Target, the DUF4916 domain-containing protein from Aeromicrobium piscarium: MSPSSSPKWASETVTLLSAADWRWAQDHLPILCVDVLPIATIDGQRHIGLIEREHPEGTMVWCHLGGRVWRGETIAEAIRRHLNETLSGAEVHVPDEPQPQLVMQWFPERRDGLTHSGVDPRKHAVALCFVLPVAPAACVSDGGEGLKFRWFAAGDEKRVPLWRGTDSMIDALAL

Starting nanobody, numbered sequentially along the chain: EVQLVESGGGVVQPGGSLRLSCVASRINFEKSIMAWYRQTPGNQRDWLATIYSEDRPSYADSVKGRFTVSRDNAKNTVYLQMNSLRPEDTALYYCRDWDTQYWGQGTLVTVSS

This is the structural model for those sequences.
Amino acid sequence: MSPSSSPKWASETVTLLSAADWRWAQDHLPILCVDVLPIATIDGQRHIGLIEREHPEGTMVWCHLGGRVWRGETIAEAIRRHLNETLSGAEVHVPDEPQPQLVMQWFPERRDGLTHSGVDPRKHAVALCFVLPVAPAACVSDGGEGLKFRWFAAGDEKRVPLWRGTDSMIDALAL
Amino acid sequence: EVQLVESGGGVVQPGGSLRLSCVASRINFEKSIMAWYRQTPGNQRDWLATIYSEDRPSYADSVKGRFTVSRDNAKNTVYLQMNSLRPEDTALYYCRDWDTQYWGQGTLVTVSS
């Protein structure tokens, strides 16, 4: 079988910032992100997939998946990249032009008067939020070094520490 | 790349005080989230305190009331004021930039008679 040629857009349409420029962007611009909540049905019950992260105060909390969209990336490409970086070997069908179920904002400090917001101490982010079915057996937490992935039966996430705003996302999406 | 240099460690008697400093370079310090950790031989680093970019501190229960974290953005420096020191505070003290995950090399604090 002959290898197919890479699409011309794969390396020439995506623009990566240097570490310094990324720090500048986070300080001066709202950042576009995709945020993803994987879902699965396990033993007849809906489950939500979350990753464990270290909070700036040294505690471990559970969080949604996702992150920034690179300049030149489509929304679908960004979703696939974040899923691949987090969920090694996961088979997830992402439509070519997915539409978000929710838009959230993330601020360095809490913003009163908003129900669809969370806290990200590094930046102001505008996030397109997606709920995606994922095969539960394919979601092994060793896709990214140091990240743990876990399935939570609906409601069980309320018994663990959540990143501030992940709880709001789950509630807004009625999961 | 990012460089974090701790200083101010030394030998002090129980009940004494020390002030640690951590000078940061090649980061946007004004927006940074800086933290202090300590490590004793054979153990993982323990989180002690964090100072957010808006100058808001947070403390581990083990040091609350005795340690104070602060920052001076003009000097790109974060401080840890340690009062009422005890022998169990003897450790290598590190600062950390949470966003970039860089660590300093540490400064040794010894509390002994």
């Amino acid at each position: 079988m002959s290898p197919s040629s890479s699409p011309k857009w794969a390396s020439e349409t995506v623009t990566l910032l240097s570490a310094a420029d990324w720090r500048w962007a986070q300080d001066h611009l709202p950042i576009l992100c995709v945020d993803v909540l994987p879902i699965a049905t396990i033993d007849g019950q809906r489950h939500i997939g979350l990753i464990e992260r270290e909070h700036p105060e040294g505690t471990m909390v559970w969080c949604h998946l996702g992150g920034r969209v690179w300049r030149g990336e489509t929304i679908a490409e960004a979703i696939r990249r974040h899923l691949n970086e987090t969920l090694s070997g996961a088979e997830v069908h992402v439509p070519d032009e997915p539409q978000p179920q929710l838009v959230m904002q993330w601020f360095p400090e809490r913003r009163d008067g908003l129900t669809h917001s969370g806290v990200d101490p590094r930046k102001h982010a505008v996030a397109l939020c997606f709920v995606l079915p994922v095969a539960p057996a394919a979601c092994v937490s060793d896709g990214g070094e140091g990240l743990k992935f876990r399935w939570f039966a609906a409601g069980d996430e309320k018994r663990v520490p959540l990143w501030r705003g992940t709880d709001s996302m789950i509630d807004a999406l009625a999961l | 790349e990012v460089q974090l240099v701790e200083s101010g460690g030394g030998v002090v008697q129980p009940g004494g005080s020390l002030r640690l400093s951590c000078v940061a370079s090649r980061i946007n310090f004004e927006k940074s989230i800086m933290a202090w950790y300590r490590q004793t031989p054979g153990n993982q680093r323990d989180w002690l305190a964090t100072i957010y970019s808006e100058d808001r501190p947070s403390y581990a229960d083990s040091v609350k009331g005795r340690f104070t974290v602060s920052r001076d953005n003009a000097k790109n420096t974060v401080y840890l004021q340690m009062n009422s020191l005890r022998p169990e505070d003897t450790a290598l003290y590190y600062c950390r930039d949470w966003d970039t995950q860089y660590w300093g090399q540490g400064t040794l604090v010894t509390v002994s008679s």

All structures here are computed, so every effect on binding is a prediction rather than a measurement.

## Candidate 1

Y52L/W98I/T100Q alters CDR2 and CDR3. Binder Y52 lies against target P56 and hydrogen-bonds to E57. W98 contacts target H55, P56, R122 and W163 and bonds to the E54 backbone, while T100 grazes R23. Predicted affinity decreases, and no reliable pose emerges. Losing both aromatic rings may remove too much packing surface.

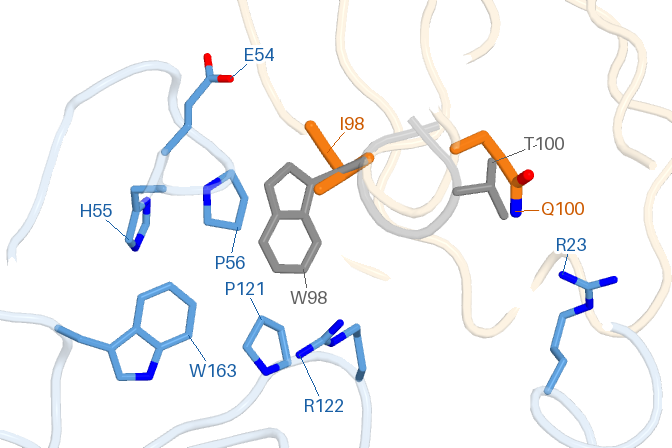
W98I and T100Q overlaid on the earlier pose near target R23, H55, P56 and R122, with old side chains gray, new ones orange and target residues blue. Each close-up shows one of several predicted models, with close polar atoms joined by dashes; the text follows the consensus of the predictions, so the two can differ.

## Candidate 2

Y52F alone keeps the ring that meets target P56 but removes the hydroxyl available to E57. The candidate scores below the starting design and cannot be placed with confidence. That hydrogen bond may matter while the rest of the interface is as it stands.

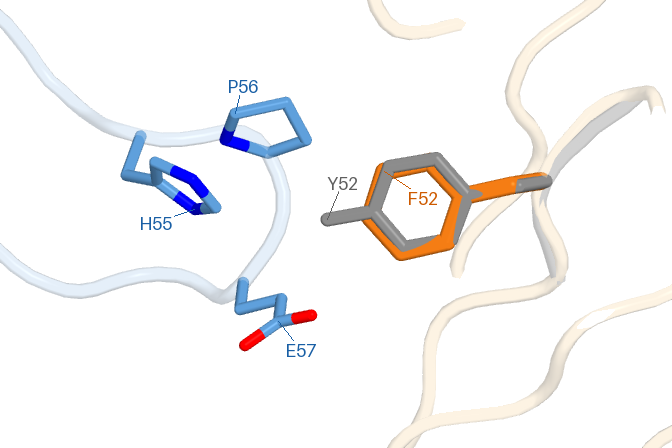
Y52F overlaid on the earlier pose beside target H55, P56 and E57.

## Candidate 3

E54D shortens a binder CDR2 residue that has no persistent contact with the target. Predicted affinity decreases and the pose becomes uncertain, which the contacts do not explain.

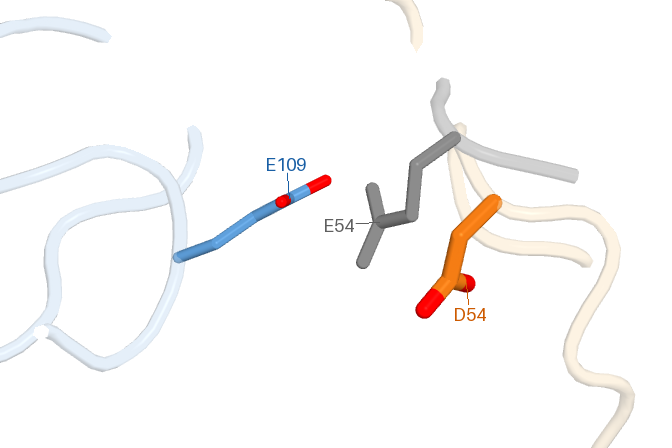
Binder E54D near target E109.

## Candidate 4

T50M/W98F replaces the CDR2 threonine that hydrogen-bonds to the target P56 backbone, along with the tryptophan spanning H55, P56 and R122. The pair scores below the starting design, with no dependable pose. Neither new side chain can supply its predecessor's hydrogen bond, so either could be responsible.

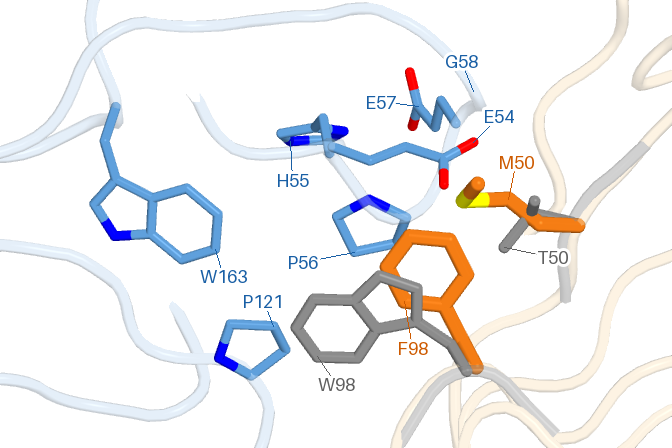
T50M and W98F overlaid on the earlier pose along target E54 to G58.

## Candidate 5

In R26Y/R96K/D99H, binder R26 in CDR1 has no regular partner, while in CDR3 R96 forms a salt bridge with target E54 and D99 with target R122. Predicted affinity is essentially unchanged, and the starting nanobody remains the working design.

The pose shifts. Y26 only brushes target R23, and K96 hardly reaches target E54. H99, however, packs against R23 and R122 and hydrogen-bonds with Q26 and the R122 backbone, while binder R56 pairs with E57. These gains may offset the lost salt bridges.

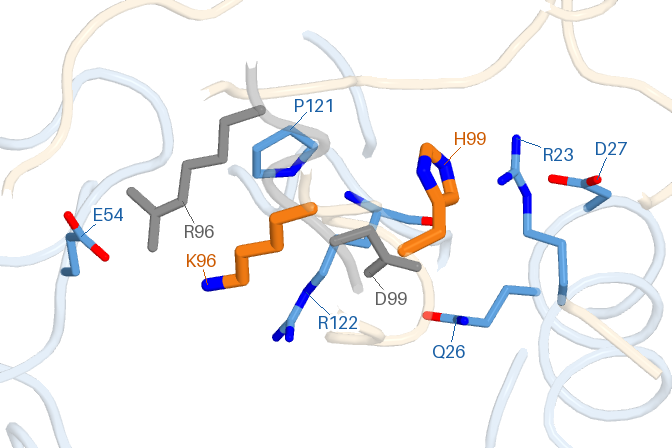
R96K and D99H with target R23, Q26, E54 and R122.

## Candidate 6

T50F puts a large ring in place of the threonine bonded to the target P56 backbone. This lowers predicted affinity and leaves the pose unresolved. As a single replacement, it suggests that this spot needs a small side chain, a hydrogen bond donor, or both.

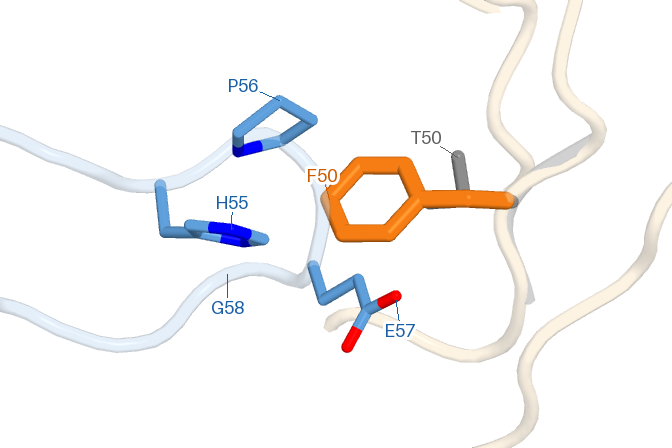
T50F overlaid on the earlier pose near target P56, E57 and G58.

## Candidate 7

N28T/D99N/T100V changes binder N28, which rests on target R23 from CDR1, D99, the partner of R122, and T100, at the edge of R23. Predicted affinity increases, and this becomes the working design.

In a shifted pose, the backbones of T28 and N99 hydrogen-bond to target R23 and Q26 respectively, and N99 and V100 pack against R23. Binder D97 pairs with R23, R56 pairs with E57, and V2 meets A19. A firmer hold on the target helix bearing R23 seems to outweigh the lost R122 salt bridge, though no replacement can be credited individually.

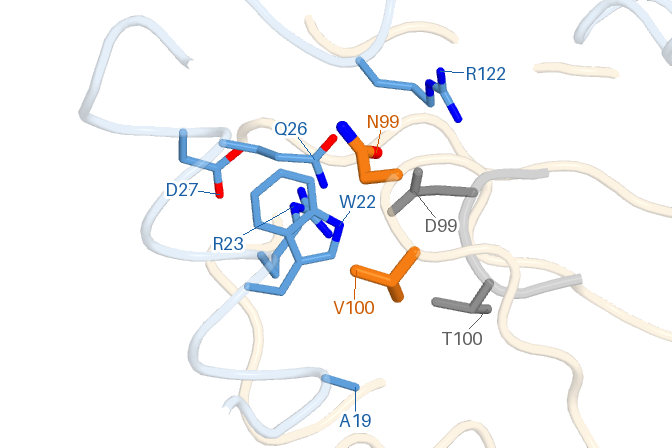
D99N and T100V beside target A19, W22, R23, Q26 and R122.

## Candidate 8

T50L/S58T/D97E involves the binder's bond to the target P56 backbone, the CDR2 serine against E57, and the CDR3 salt bridge to R23. It scores far below the working design and yields no trustworthy pose. Leucine, like methionine and phenylalanine at position 50, adds bulk and removes the hydroxyl, although the other replacements may contribute.

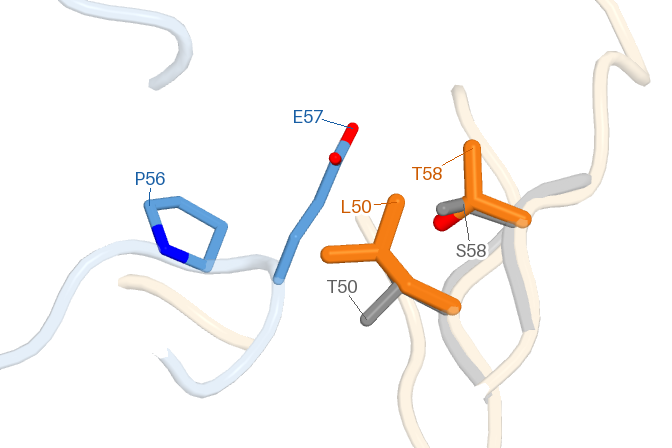
T50L and S58T overlaid on the earlier pose by target P56 and E57.

## Candidate 9

S32G removes a CDR1 side chain from a residue that only skims target R23. The candidate scores above the working design and replaces it. G32 still makes little contact, but binder N99 now bonds to the target R122 backbone, and V100 packs against A19 and W22. The benefit looks indirect: glycine may give CDR3 room to settle against the helix.

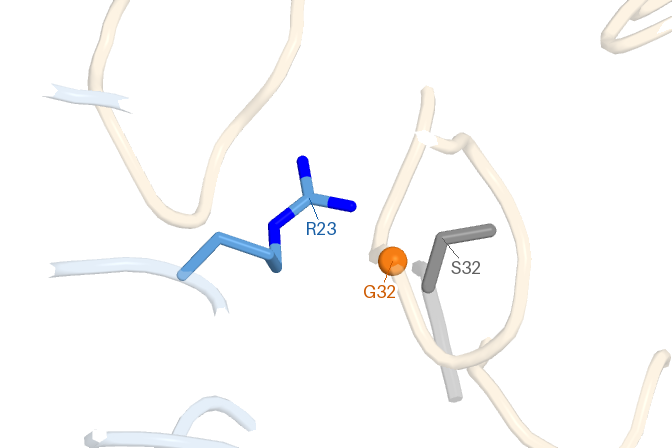
S32G near target R23.

## Candidate 10

R56D/R96N replaces the binder arginines that form salt bridges with target E57 and E54 respectively. Predicted affinity decreases sharply, and no convincing pose is found. Losing both positive charges and placing an acid near E57 probably suits this acidic stretch poorly.

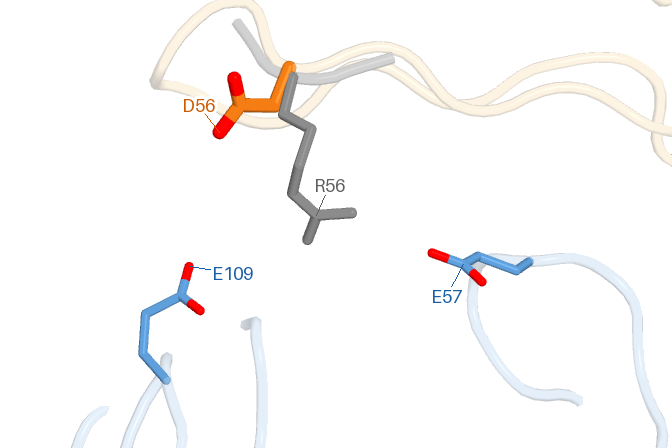
R56D overlaid on the earlier pose near target E57 and E109.

## Candidate 11

F29I/E30K changes adjacent CDR1 residues, both in marginal contact with target R23, and E30 with D27 as well. Predicted affinity increases, and both replacements are carried forward.

I29 stays peripheral, while the K30 backbone hydrogen-bonds to R23. Binder N99 adds a bond to Q26, although V100 loses W22. The loop may sit better on the helix, and removing an acid near target D27 could also help.

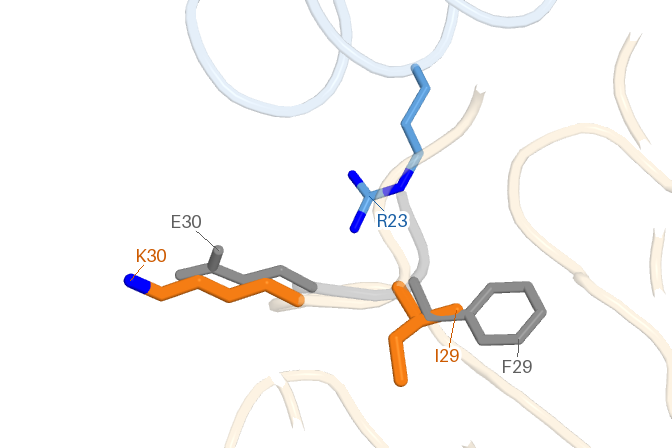
F29I and E30K beside target R23.

## Candidate 12

V100A/Y102F trims two CDR3 residues that pack on target A19, with V100 also covering R23. The result scores below the working design. A100 only grazes A19, F102 has no lasting contact, and binder N99 loses its added bond to Q26. Thinner coverage of the helix is the likely cost.

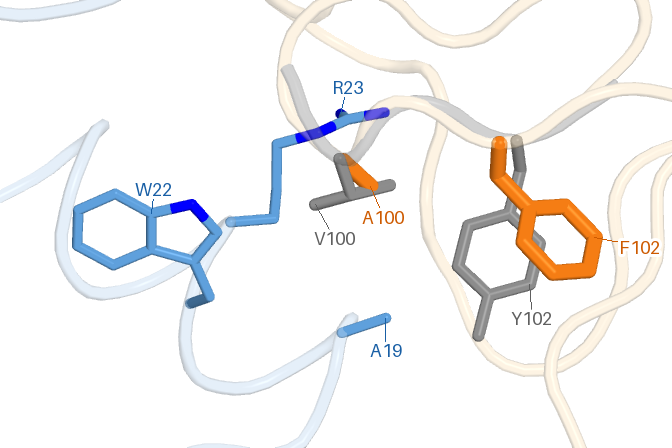
V100A and Y102F facing target A19, W22 and R23.

## Candidate 13

K31I/E54P/W98Y spans all three CDRs. The binder's K31 backbone bonds to target R23, its E54 sits near the like-charged target E109, and W98 packs along target E54, H55 and P56. Predicted affinity decreases steeply.

I31 meets target D27, P54 has no stable partner, and Y98 keeps H55 and P56 while reaching R122 and the target E54 backbone. However, binder K30 loses its bond to R23, W47 its bond to P56, and R56 its salt bridge to E57. Proline may distort CDR2, but its effect is not isolated.

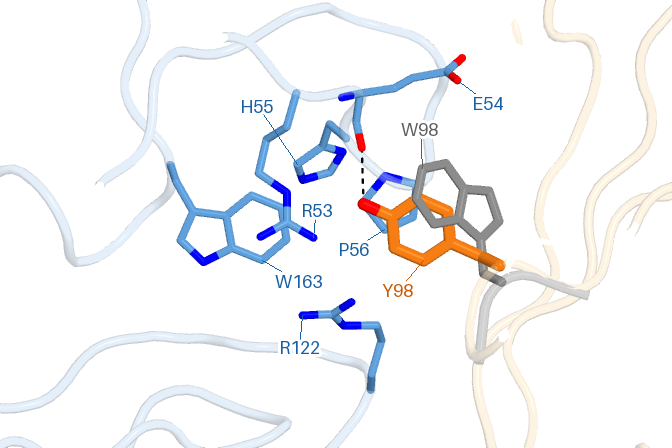
W98Y with target E54, H55, P56 and R122.

## Candidate 14

R26M/S58K replaces binder R26, which brushes target A20, and S58, which packs against and hydrogen-bonds to E57. The candidate scores about level with the working design and is not kept. M26 remains peripheral. K58 touches E57 without forming a salt bridge, and binder R56 loses its own, so the added lysine brings no evident benefit.

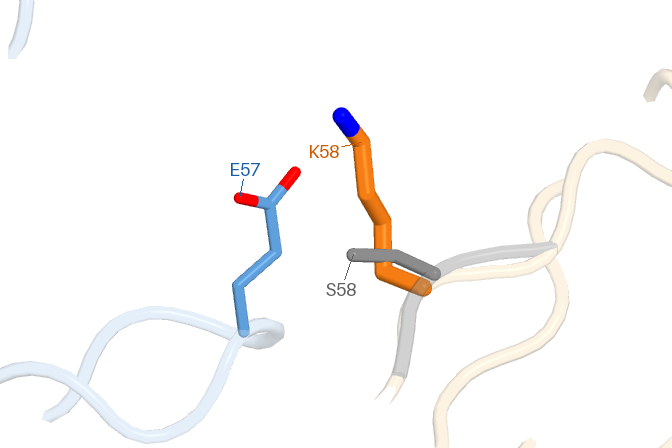
S58K next to target E57.

## Candidate 15

I27V/G32E alters the CDR1 isoleucine packed against target R23 and the glycine at its fringe. This scores well below the working design. E32 does form a salt bridge with R23, but V27 loses contact. Binder K30 also loses its bond to R23, I33 leaves R122, and Y37 stops packing on target E54. New contacts elsewhere do not compensate, and a side chain at position 32 may crowd the interface.

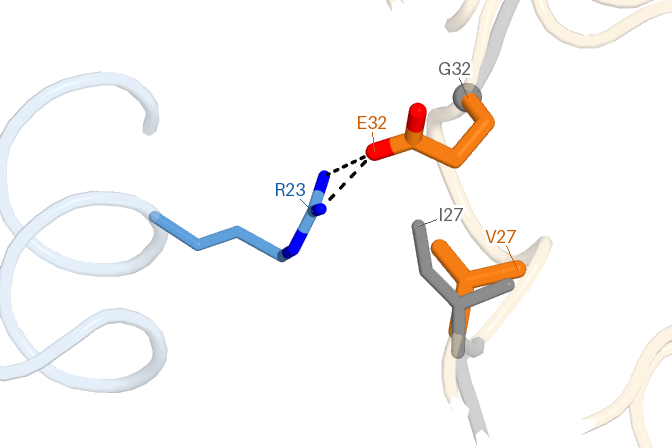
I27V and G32E near target R23, with the old binder overlaid on the new pose.

## Candidate 16

Y52F/N99M acts on binder Y52, now against target P56, E57 and P121 with a hydrogen bond to E57, and on N99, which touches R23 and bonds to Q26 and the R122 backbone. Predicted affinity increases, making this the working design.

F52 keeps the ring's packing without the hydrogen bond. M99 retains the backbone bond to Q26 and packs against R23, Q26 and R122, plausibly because its flexible chain fits along their aliphatic portions. Y52F alone lowered predicted affinity in the starting design, so either methionine outweighs its cost or the hydroxyl matters less in this setting.

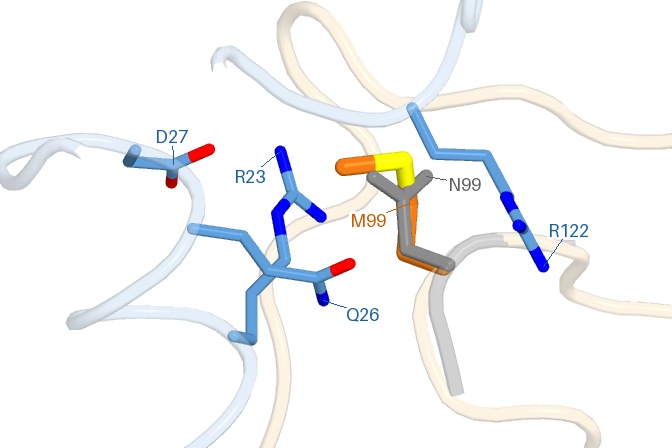
N99M among target R23, Q26, D27 and R122.

## Candidate 17

E54D/M99L shortens the binder acid near target E109 and replaces the methionine lying against R23, Q26 and R122. The candidate scores below the working design. D54 stays near the like charge, L99 keeps its backbone bond to Q26 but stops packing on it, and binder R56 loses its salt bridge to E57. Leucine may lack the reach, but E54D was also unfavorable alone.

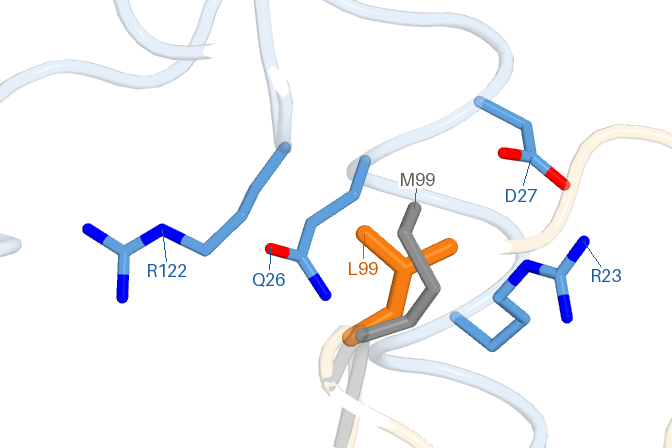
M99L among target R23, Q26, D27 and R122.

## The resulting design

Candidate 16 is the best overall, carrying N28T/F29I/E30K/S32G/Y52F/D99M/T100V. Its modeled interface is confident, and its predicted affinity is far above that of the start.

Its sequence: EVQLVESGGGVVQPGGSLRLSCVASRITIKKGIMAWYRQTPGNQRDWLATIFSEDRPSYADSVKGRFTVSRDNAKNTVYLQMNSLRPEDTALYYCRDWMVQYWGQGTLVTVSS

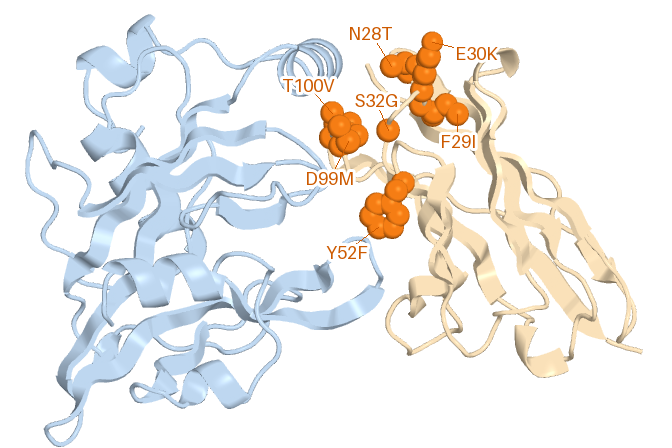
The final complex, with the target pale blue, the binder pale orange and side chains that differ from the start as orange spheres.

## What the target wants

On the target helix from A19 to D27, the predictions favor close packing and binder backbone hydrogen bonds. R23 is central, bonded by the backbones of binder T28 and K30 and flanked by I27, M99 and V100. Position 100 suits a compact hydrophobic residue, joining V2 and Y102 on target A19. Position 99 suits a flexible neutral chain that also reaches Q26 and R122, and position 32 does best as glycine.

Along target E54 to G58, the predictions favor aromatic packing with positive charge alongside. Binder W98 and F52 cover P56, W47 lies on E57 and G58, and I33 meets neighboring P121 and R122. T50 supplies a small donor for the P56 backbone, Y37 and R96 engage target E54, and R56 pairs with E57.

The predictions argue against bulky hydrophobic residues at binder position 50, removing both arginines, or trimming positions 100 and 102 together. Smaller residues at 98 also fare poorly, though only tested in combination. Binder E54 is best retained over aspartate or proline despite nearby target E109, and a new salt bridge is not favored when it comes at the expense of the surrounding packing.